# Mutating a minibinder against an ATP-binding cassette protein

The target, an ATP-binding cassette domain-containing protein from unclassified Candidatus Bipolaricaulota: MDSHRLRGGAVRVGTFALELKGVTAGYAGAEHPAIHRVDLALAPRELGVIVGPNGAGKTTVLEVILGLLPYQAGSVRVLGREVRAAGPRLRRRLAYLPQDLTFPPDTPYLTRDVVLMGRYGLYRPWQRLPRREVELAHSALEAFGLAEKAGWPIGHLSGGQQRKALLARAFAKGAKVLLLDEPFASLDPKAREDLARAVLRLRDGGMTVLAVLHEDILLSHADRAFLVRGGRLRELRQVPQRIHDLWGEALPCGA

The starting 63-residue minibinder: MFDYERWRKRLPFGKQILKKHSFSPDYREKLSEVIKKLDEQLKNGSLSPEVVEEFDSVLSFFF

In silico complex, binder last:
């Protein structure tokens, strides 16, 4: 994993998988920006974690990266390209697991359909997907321990299994950057550990991952940690062992 | 010739995203409009490249 551009001489490192420089963004009608002058960078294959109190701007950072929220200042680059100029090819390299996404029991498609949906964007709207795509979707589910449930309605899976199916989709899609918004919420400890292993497998296999966390899981594996407070983001010099340990690093007393 | 089954499967997922996820007002309106257009075109058998490409553009990172 060498980020240098040239061999045999001084090499400037210039390529990040994800880079925000001086980003200020706010919602329409809001009196103040939701985030202000945010700097964040992840190299390829890094796991970055975002922590901070509710309402501090954590999801706003993800929405700006996704192009869901315009930014008024700064730059946002994904895989070297400015996100506001991004076309469908760049967007297909992003995968997003939003907070609280669940599939009701009556959802009218199968677990393998969830994965297959990640492949549709590789084809023109009028193209039929070749049979190999169904086989690839099944292989992706097998890699995530869901092979025996590939033919099950997605809504019959547990919440943890549904989230693993979404990770299998990100893998099958060929995503290079994975954004996770509180992916462990409402899972029991065993399901959280299982999902965490799946996330780490994706990072170790080449994906760059940025996760908004409310739990301590994944912290010990993070390459970088970012604290968001009051719409400002700061990279932590050391990745904390527990989110609770950050309360002593909050704003100065009386602020 | 469109593969209508492909888009029939994607439409319910798009509706679920709209229902479950909090968005900025501008993005929510855009998503709602494209879902409505796709739904109408699926029902009428009149899928157009413009609507399916817009649907993909708005929702591509969720798939």
């Amino acid at each position: 994993m060498d980020s240098h551009r040239l061999r045999g001489g001084a090499v400037r490192v210039g390529t990040f998988a994800l880079e925000l420089k001086g980003v200020t963004a706010g919602y329409a009608g809001a009196e103040h920006p939701a985030i202000h002058r945010v700097d964040l960078a992840l190299a390829p294959r890094e796991l970055g974690v975002i922590v901070g109190p509710n309402g501090a701007g954590k999801t706003t950072v993800l929405e700006v990266i996704l192009g869901l929220l315009p930014y008024q200042a700064g730059s946002v680059r994904v895989l070297g390209r400015e996100v506001r100029a991004a076309g469908p090819r760049l967007r297909r390299r992003l995968a997003y697991l939003p907070q609280d996404l669940t599939f009701p029991p009556d959802t009218p498609y199968l677990t393998r359909d969830v994965v297959l949906m990640g492949r549709y964007g590789l084809y023109r709207p009028w193209q039929r997907l070749p049979r190999r795509e169904v086989e690839l979707a099944h292989s992706a589910l097998e890699a995530f321990g869901l092979a025996e449930k590939a033919g099950w309605p997605i809504g019959h899976l547990s919440g943890g299994q549904q989230r693993k199916a979404l990770l299998a989709r990100a893998f099958a899609k060929g995503a290079k950057v994975l954004l996770l918004d509180e992916p462990f919420a409402s899972l029991d400890p065993k399901a959280r550990e299982d999902l965490a292993r799946a996330v780490l497998r994706l990072r170790d296999g080449g994906m760059t991952v940025l996760a908004v966390l409310h739990e301590d899981i994944l912290l010990s594996h993070a390459d970088r940690a970012f604290l968001v407070r009051g719409g400002r983001l700061r990279e932590l010099r050391q990745v904390p062992q527990r989110i609770h340990d950050l309360w002593g690093e909050a704003l100065p007393c009386g602020a | 010739m469109f593969d209508y089954e492909r888009w029939r499967k994607r439409l319910p997922f798009g509706k679920q995203i709209l229902k479950k996820h909090s968005f900025s007002p501008d993005y929510r309106e855009k998503l709602s409009e494209v879902i409505k257009k796709l739904d109408e075109q699926l029902k009428n058998g009149s899928l157009s490249p413009e609507v399916v490409e817009e649907f993909d553009s708005v929702l591509s990172f969720f798939f």

The target site includes hydrophobic patches around L66, L68 and Y96 and around L101, F103 and M117, a loop spanning Y123 to L129, and the charged D113, R169 and K173. All structures and binding effects here are computed, not measured.

## Round 1: Q16I/F61P

Problem: What do isoleucine in helix 1 and proline in helix 3 do to the starting design?

Solution: The modelled interaction gets stronger, and both mutations are kept. Binder I16 gives up a hydrogen bond to target T102 and lies against F103 and P104, plausibly suiting their nonpolar surface. P61 retains only target L66 of phenylalanine's partners. Neither mutation can be credited alone.

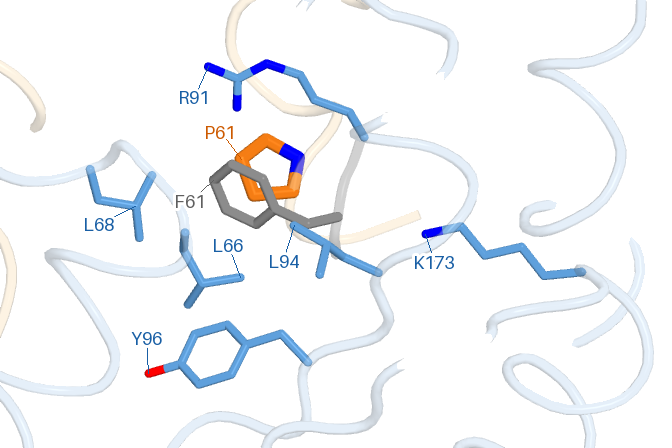
F61P, with the old side chain gray, the new one orange, and target residues including L66, L68 and Y96 blue. In every panel, a dashed line is a polar contact in that particular model; the text counts only contacts that most of the models share.

## Round 2: R6M/F13D

Problem: How does helix 1 fare with methionine and aspartate?

Solution: The modelled interaction becomes far weaker, with no reliable placement of the binder. In the best design so far, R6 hydrogen-bonds to the backbone of target Y120, R124 and Q127, while F13 touches target F103 and M117. Methionine cannot make those bonds, and aspartate probably suits the greasy patch poorly.

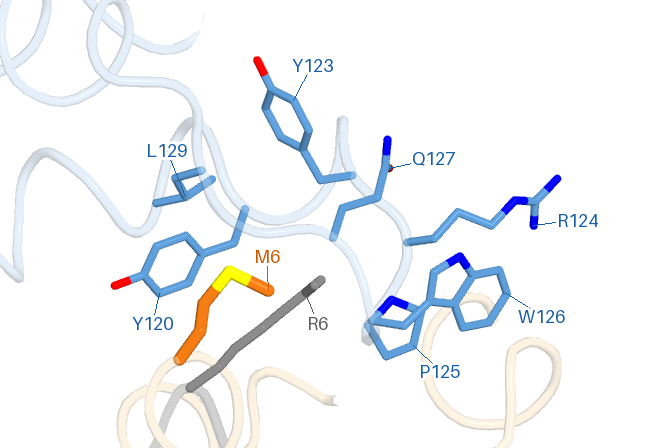
R6M beside target Y120, R124 and Q127.

## Round 3: W7M/F13H/F62S

Problem: What follows from replacing three aromatics across helices 1 and 3?

Solution: Predicted binding holds about level, and nothing is kept. Binder M7 lets go of target P125, and S62 only grazes the Y96 patch. New hydrogen bonds from H13 to target Y109 and R169 may compensate.

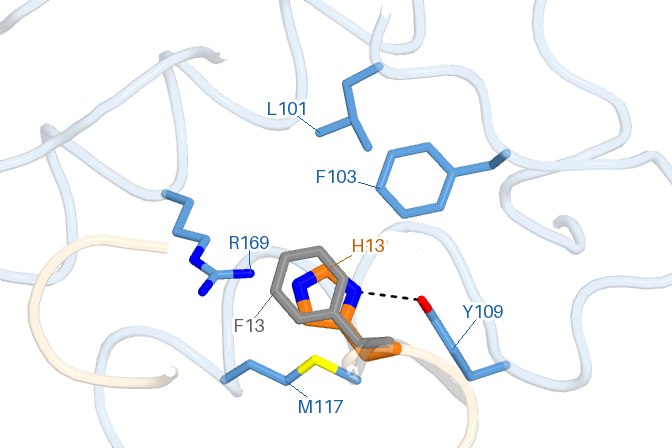
F13H among target F103, Y109, M117 and R169.

## Round 4: D3Y/R6D/F62Y

Problem: What if tyrosines enter near both ends and aspartate enters helix 1?

Solution: The result is a far weaker modelled interaction and no dependable pose. Aspartate cannot donate binder R6's hydrogen bonds to the target backbone, a likely cause, though either tyrosine could contribute.

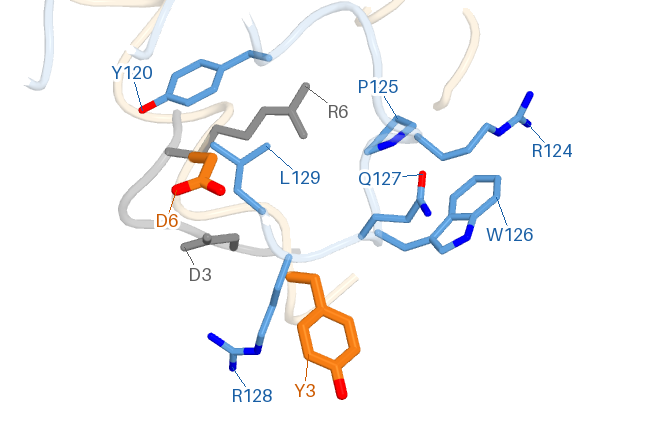
R6D and D3Y near target Y120, R124 and R128.

## Round 5: P61Y/F62I

Problem: Does moving the aromatic ring one position earlier in helix 3 help?

Solution: No, the modelled interaction weakens. Binder Y61 reaches target L68 and R91, but I62 barely meets target Y96, where F62 lay against L68, Y96 and P98. Binder R10 and F63 also lose contacts with target M117.

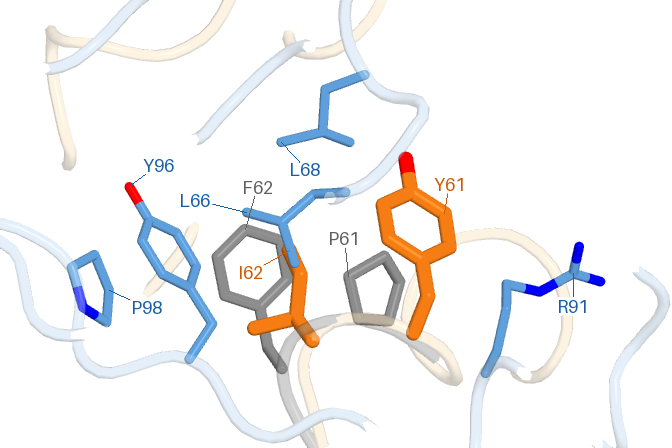
P61Y and F62I with target L68, R91, Y96 and P98.

## Round 6: M1V/V52F

Problem: What comes of an N-terminal valine and a bulkier residue in helix 3?

Solution: Modelled binding gets weaker. Binder V1 has no lasting contact, and F52 meets target P125 as valine did. The ring may crowd binder R6, which loses its contact with P125 and its hydrogen bond to target Y120.

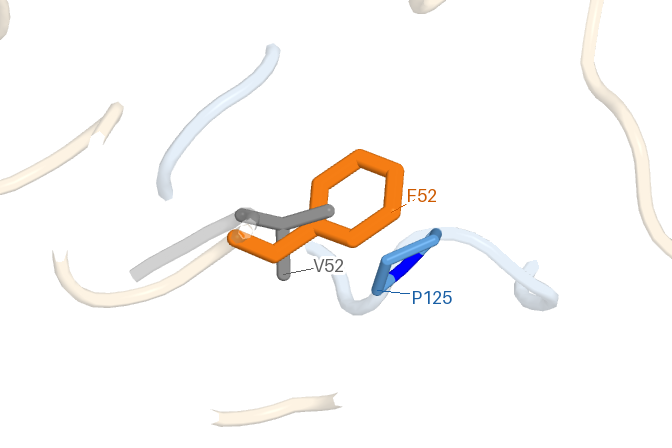
V52F beside target P125, with the old binder laid onto the new pose.

## Round 7: P12H/S24N

Problem: How do histidine in helix 1 and asparagine in the following loop perform?

Solution: Together they make the modelled interaction far stronger and join the best design so far. Where P12 touched only target P108, H12 spans T107 to Y109 and hydrogen-bonds to Y109. N24 trades a contact with target Y27 for a hydrogen bond to the target's L68 backbone. Either new bond may help.

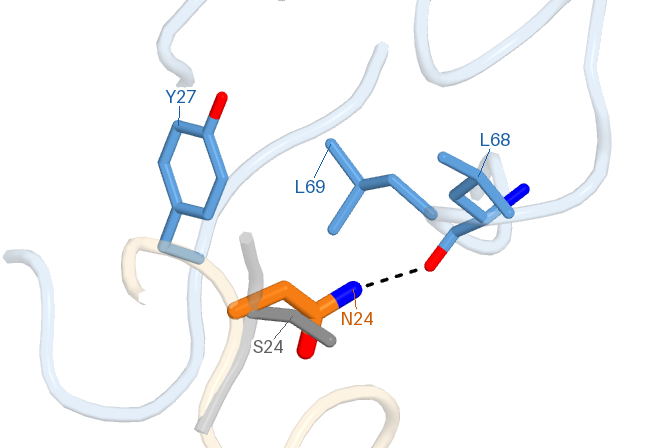
S24N near target Y27, L68 and L69.

## Round 8: I16L/S60T/F63A

Problem: Do two conservative helix mutations and a smaller final residue matter?

Solution: The modelled interaction hardly moves, so they are dropped. Binder L16 adds target L101, and T60 adds target R91 and R92, perhaps offsetting A63's looser contact with target M117.

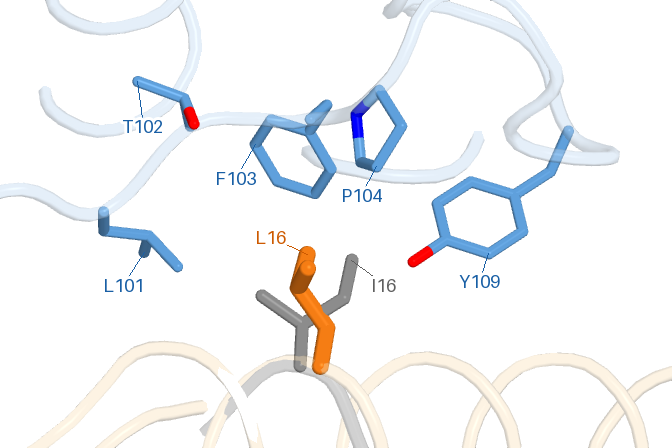
I16L beside target L101, F103 and P104.

## Round 9: W7Y/K9L

Problem: What happens when helix 1 takes a smaller aromatic and sheds a charge?

Solution: The modelled interaction gets far weaker. Y7 loses tryptophan's hydrogen bond to the target's P125 backbone, L9 loses the salt bridge to target D113, and binder H12 loses its bond to target Y109. These losses may compound, since removing W7 was tolerated in round 3.

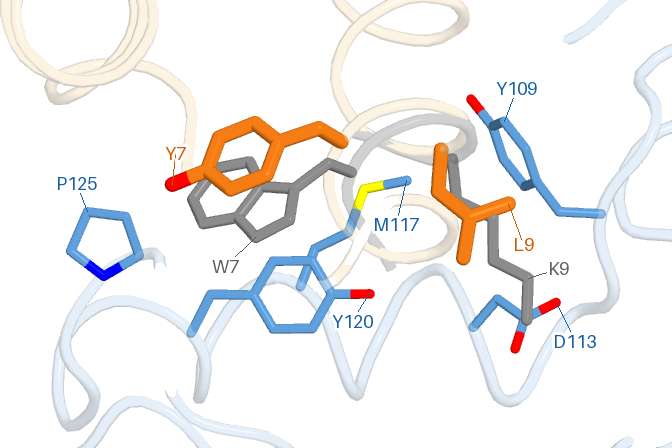
K9L and W7Y with target Y109, D113 and P125.

## Round 10: P49K/S60D/F62V

Problem: How does helix 3 take two new charges and a valine?

Solution: Predicted strength is about the same, and none is retained. Binder K49 settles against target W126, while V62 touches target L66 and Y96 and takes over position 60's backbone hydrogen bond to target K173.

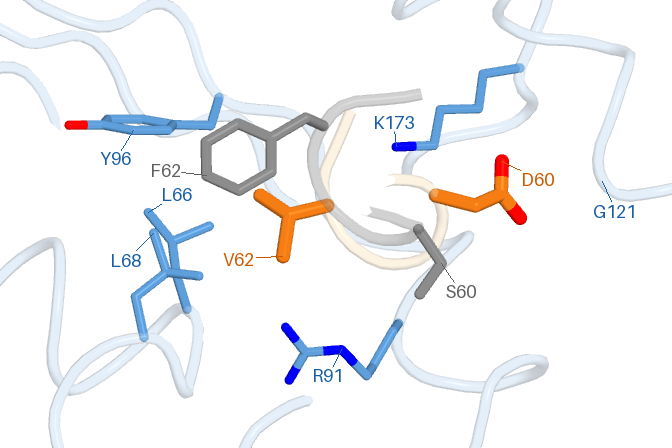
F62V and S60D near target Y96, G121 and K173, with the old binder laid onto the new pose.

## Round 11: R10K/L18N/F63V

Problem: What do two helix 1 mutations and a C-terminal valine bring?

Solution: They bring a stronger modelled interaction, and all three carry forward. V63 keeps target M117 and adds a backbone hydrogen bond to target K173, a possible source of the gain. K10 keeps target Y120 but leaves M117, and binder position 18 has no regular partner before or after.

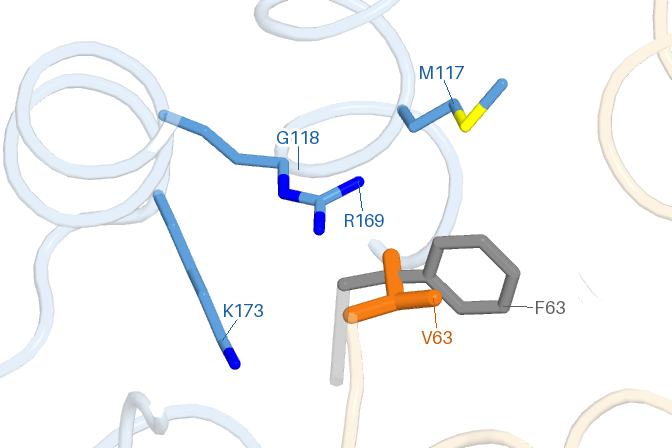
F63V near target M117, R169 and K173.

## Round 12: R6V/W7D/P61Y

Problem: What if two helix 1 neighbours shrink while helix 3 gains tyrosine?

Solution: The modelled interaction weakens sharply, leaving no trustworthy pose. Binder R6 and W7 both donated hydrogen bonds to the target loop around P125. Valine and aspartate side chains cannot, which probably unseats the helix.

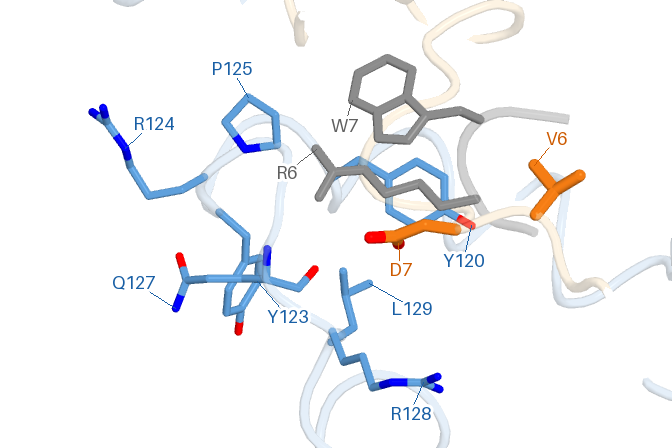
R6V and W7D near target Y120, R124 and P125, with the variant laid onto the earlier pose.

## Round 13: F13H/I17V

Problem: How does histidine at position 13 fare with valine one turn along?

Solution: Modelled binding is far weaker, and the binder's placement is uncertain. Binder F13 and I17 both touched target L101. H13 was tolerated in round 3, so trimming I17 alongside it, or the different surrounding mutations, may be responsible.

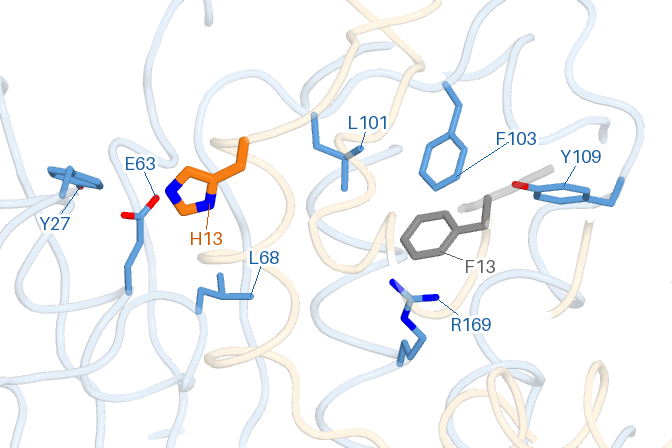
F13H near target L101, F103 and R169, with the variant laid onto the earlier pose.

## Round 14: F2I/K10L

Problem: Do aliphatic residues near the N-terminus and in helix 1 make a difference?

Solution: Little changes in modelled strength, and neither is kept. Binder I2 holds target W126 but loses P125, while L10 touches target M117 as well as Y120. Position 10 seems not to need a charge.

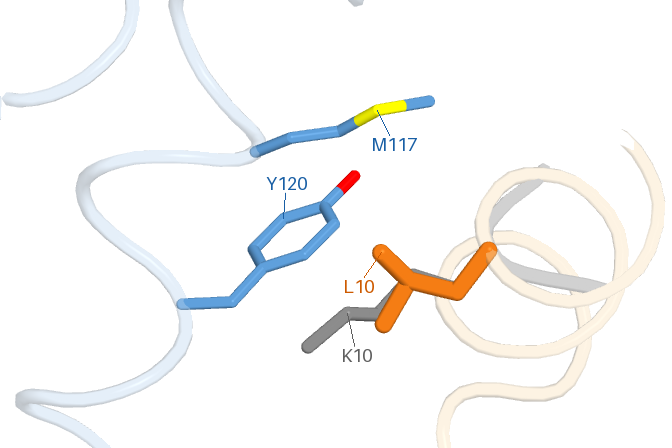
K10L beside target M117 and Y120.

## Round 15: K9I/F23H

Problem: What about isoleucine in helix 1 and histidine in the following loop?

Solution: The modelled interaction stays roughly even, so the best design so far stands. I9 loses the salt bridge to target D113. In possible compensation, H23 engages target Y27, T59 and E63, and binder H12 regains its bond to target Y109.

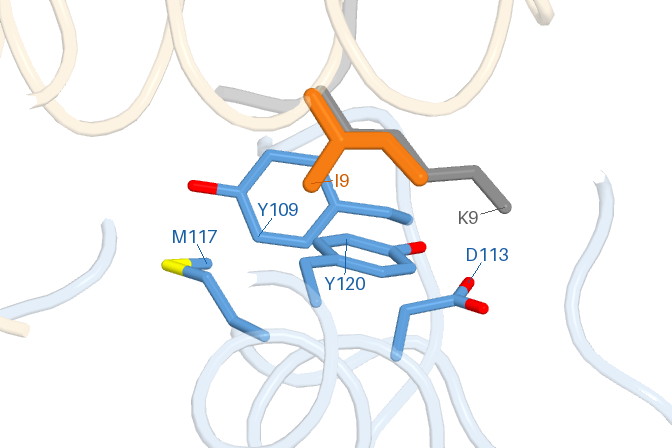
K9I beside target Y109 and D113.

## The final design

The overall best carries R10K/P12H/Q16I/L18N/S24N/F61P/F63V, and its modelled interaction is far stronger than the starting design's.

Its sequence: MFDYERWRKKLHFGKIINKKHSFNPDYREKLSEVIKKLDEQLKNGSLSPEVVEEFDSVLSPFV

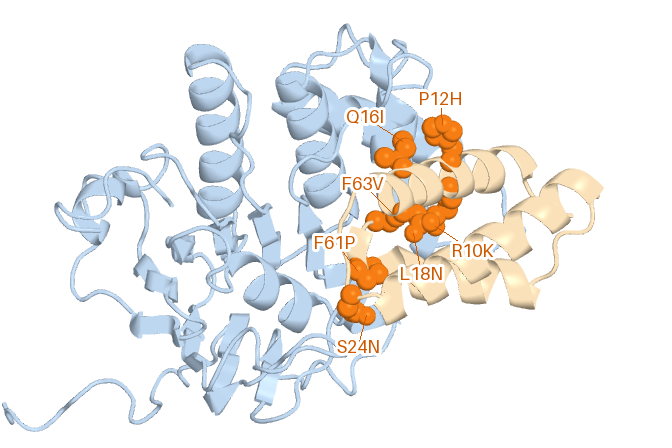
The final complex, with the target pale blue, the binder pale orange and mutated side chains as orange spheres.

## What this target wants

The predictions favor hydrogen-bond donors facing the target's P125 loop, especially binder R6, supported by W7. They also favor hydrophobic F13, I16 and I17 over target L101 to P104, H12 against target Y109, and N24 at the target's L68 backbone. At the binder's tail, P61, F62 and V63 cover nonpolar surface while the backbone bonds to target R169 and K173.

Binder positions 2, 10, 60 and 63 appear tolerant. Avoid replacing R6, putting an acid at 13, adding bulk at 52, or pairing W7Y/K9L, F13H/I17V or P61Y/F62I. Because mutations always came in groups, each single-position preference remains an inference.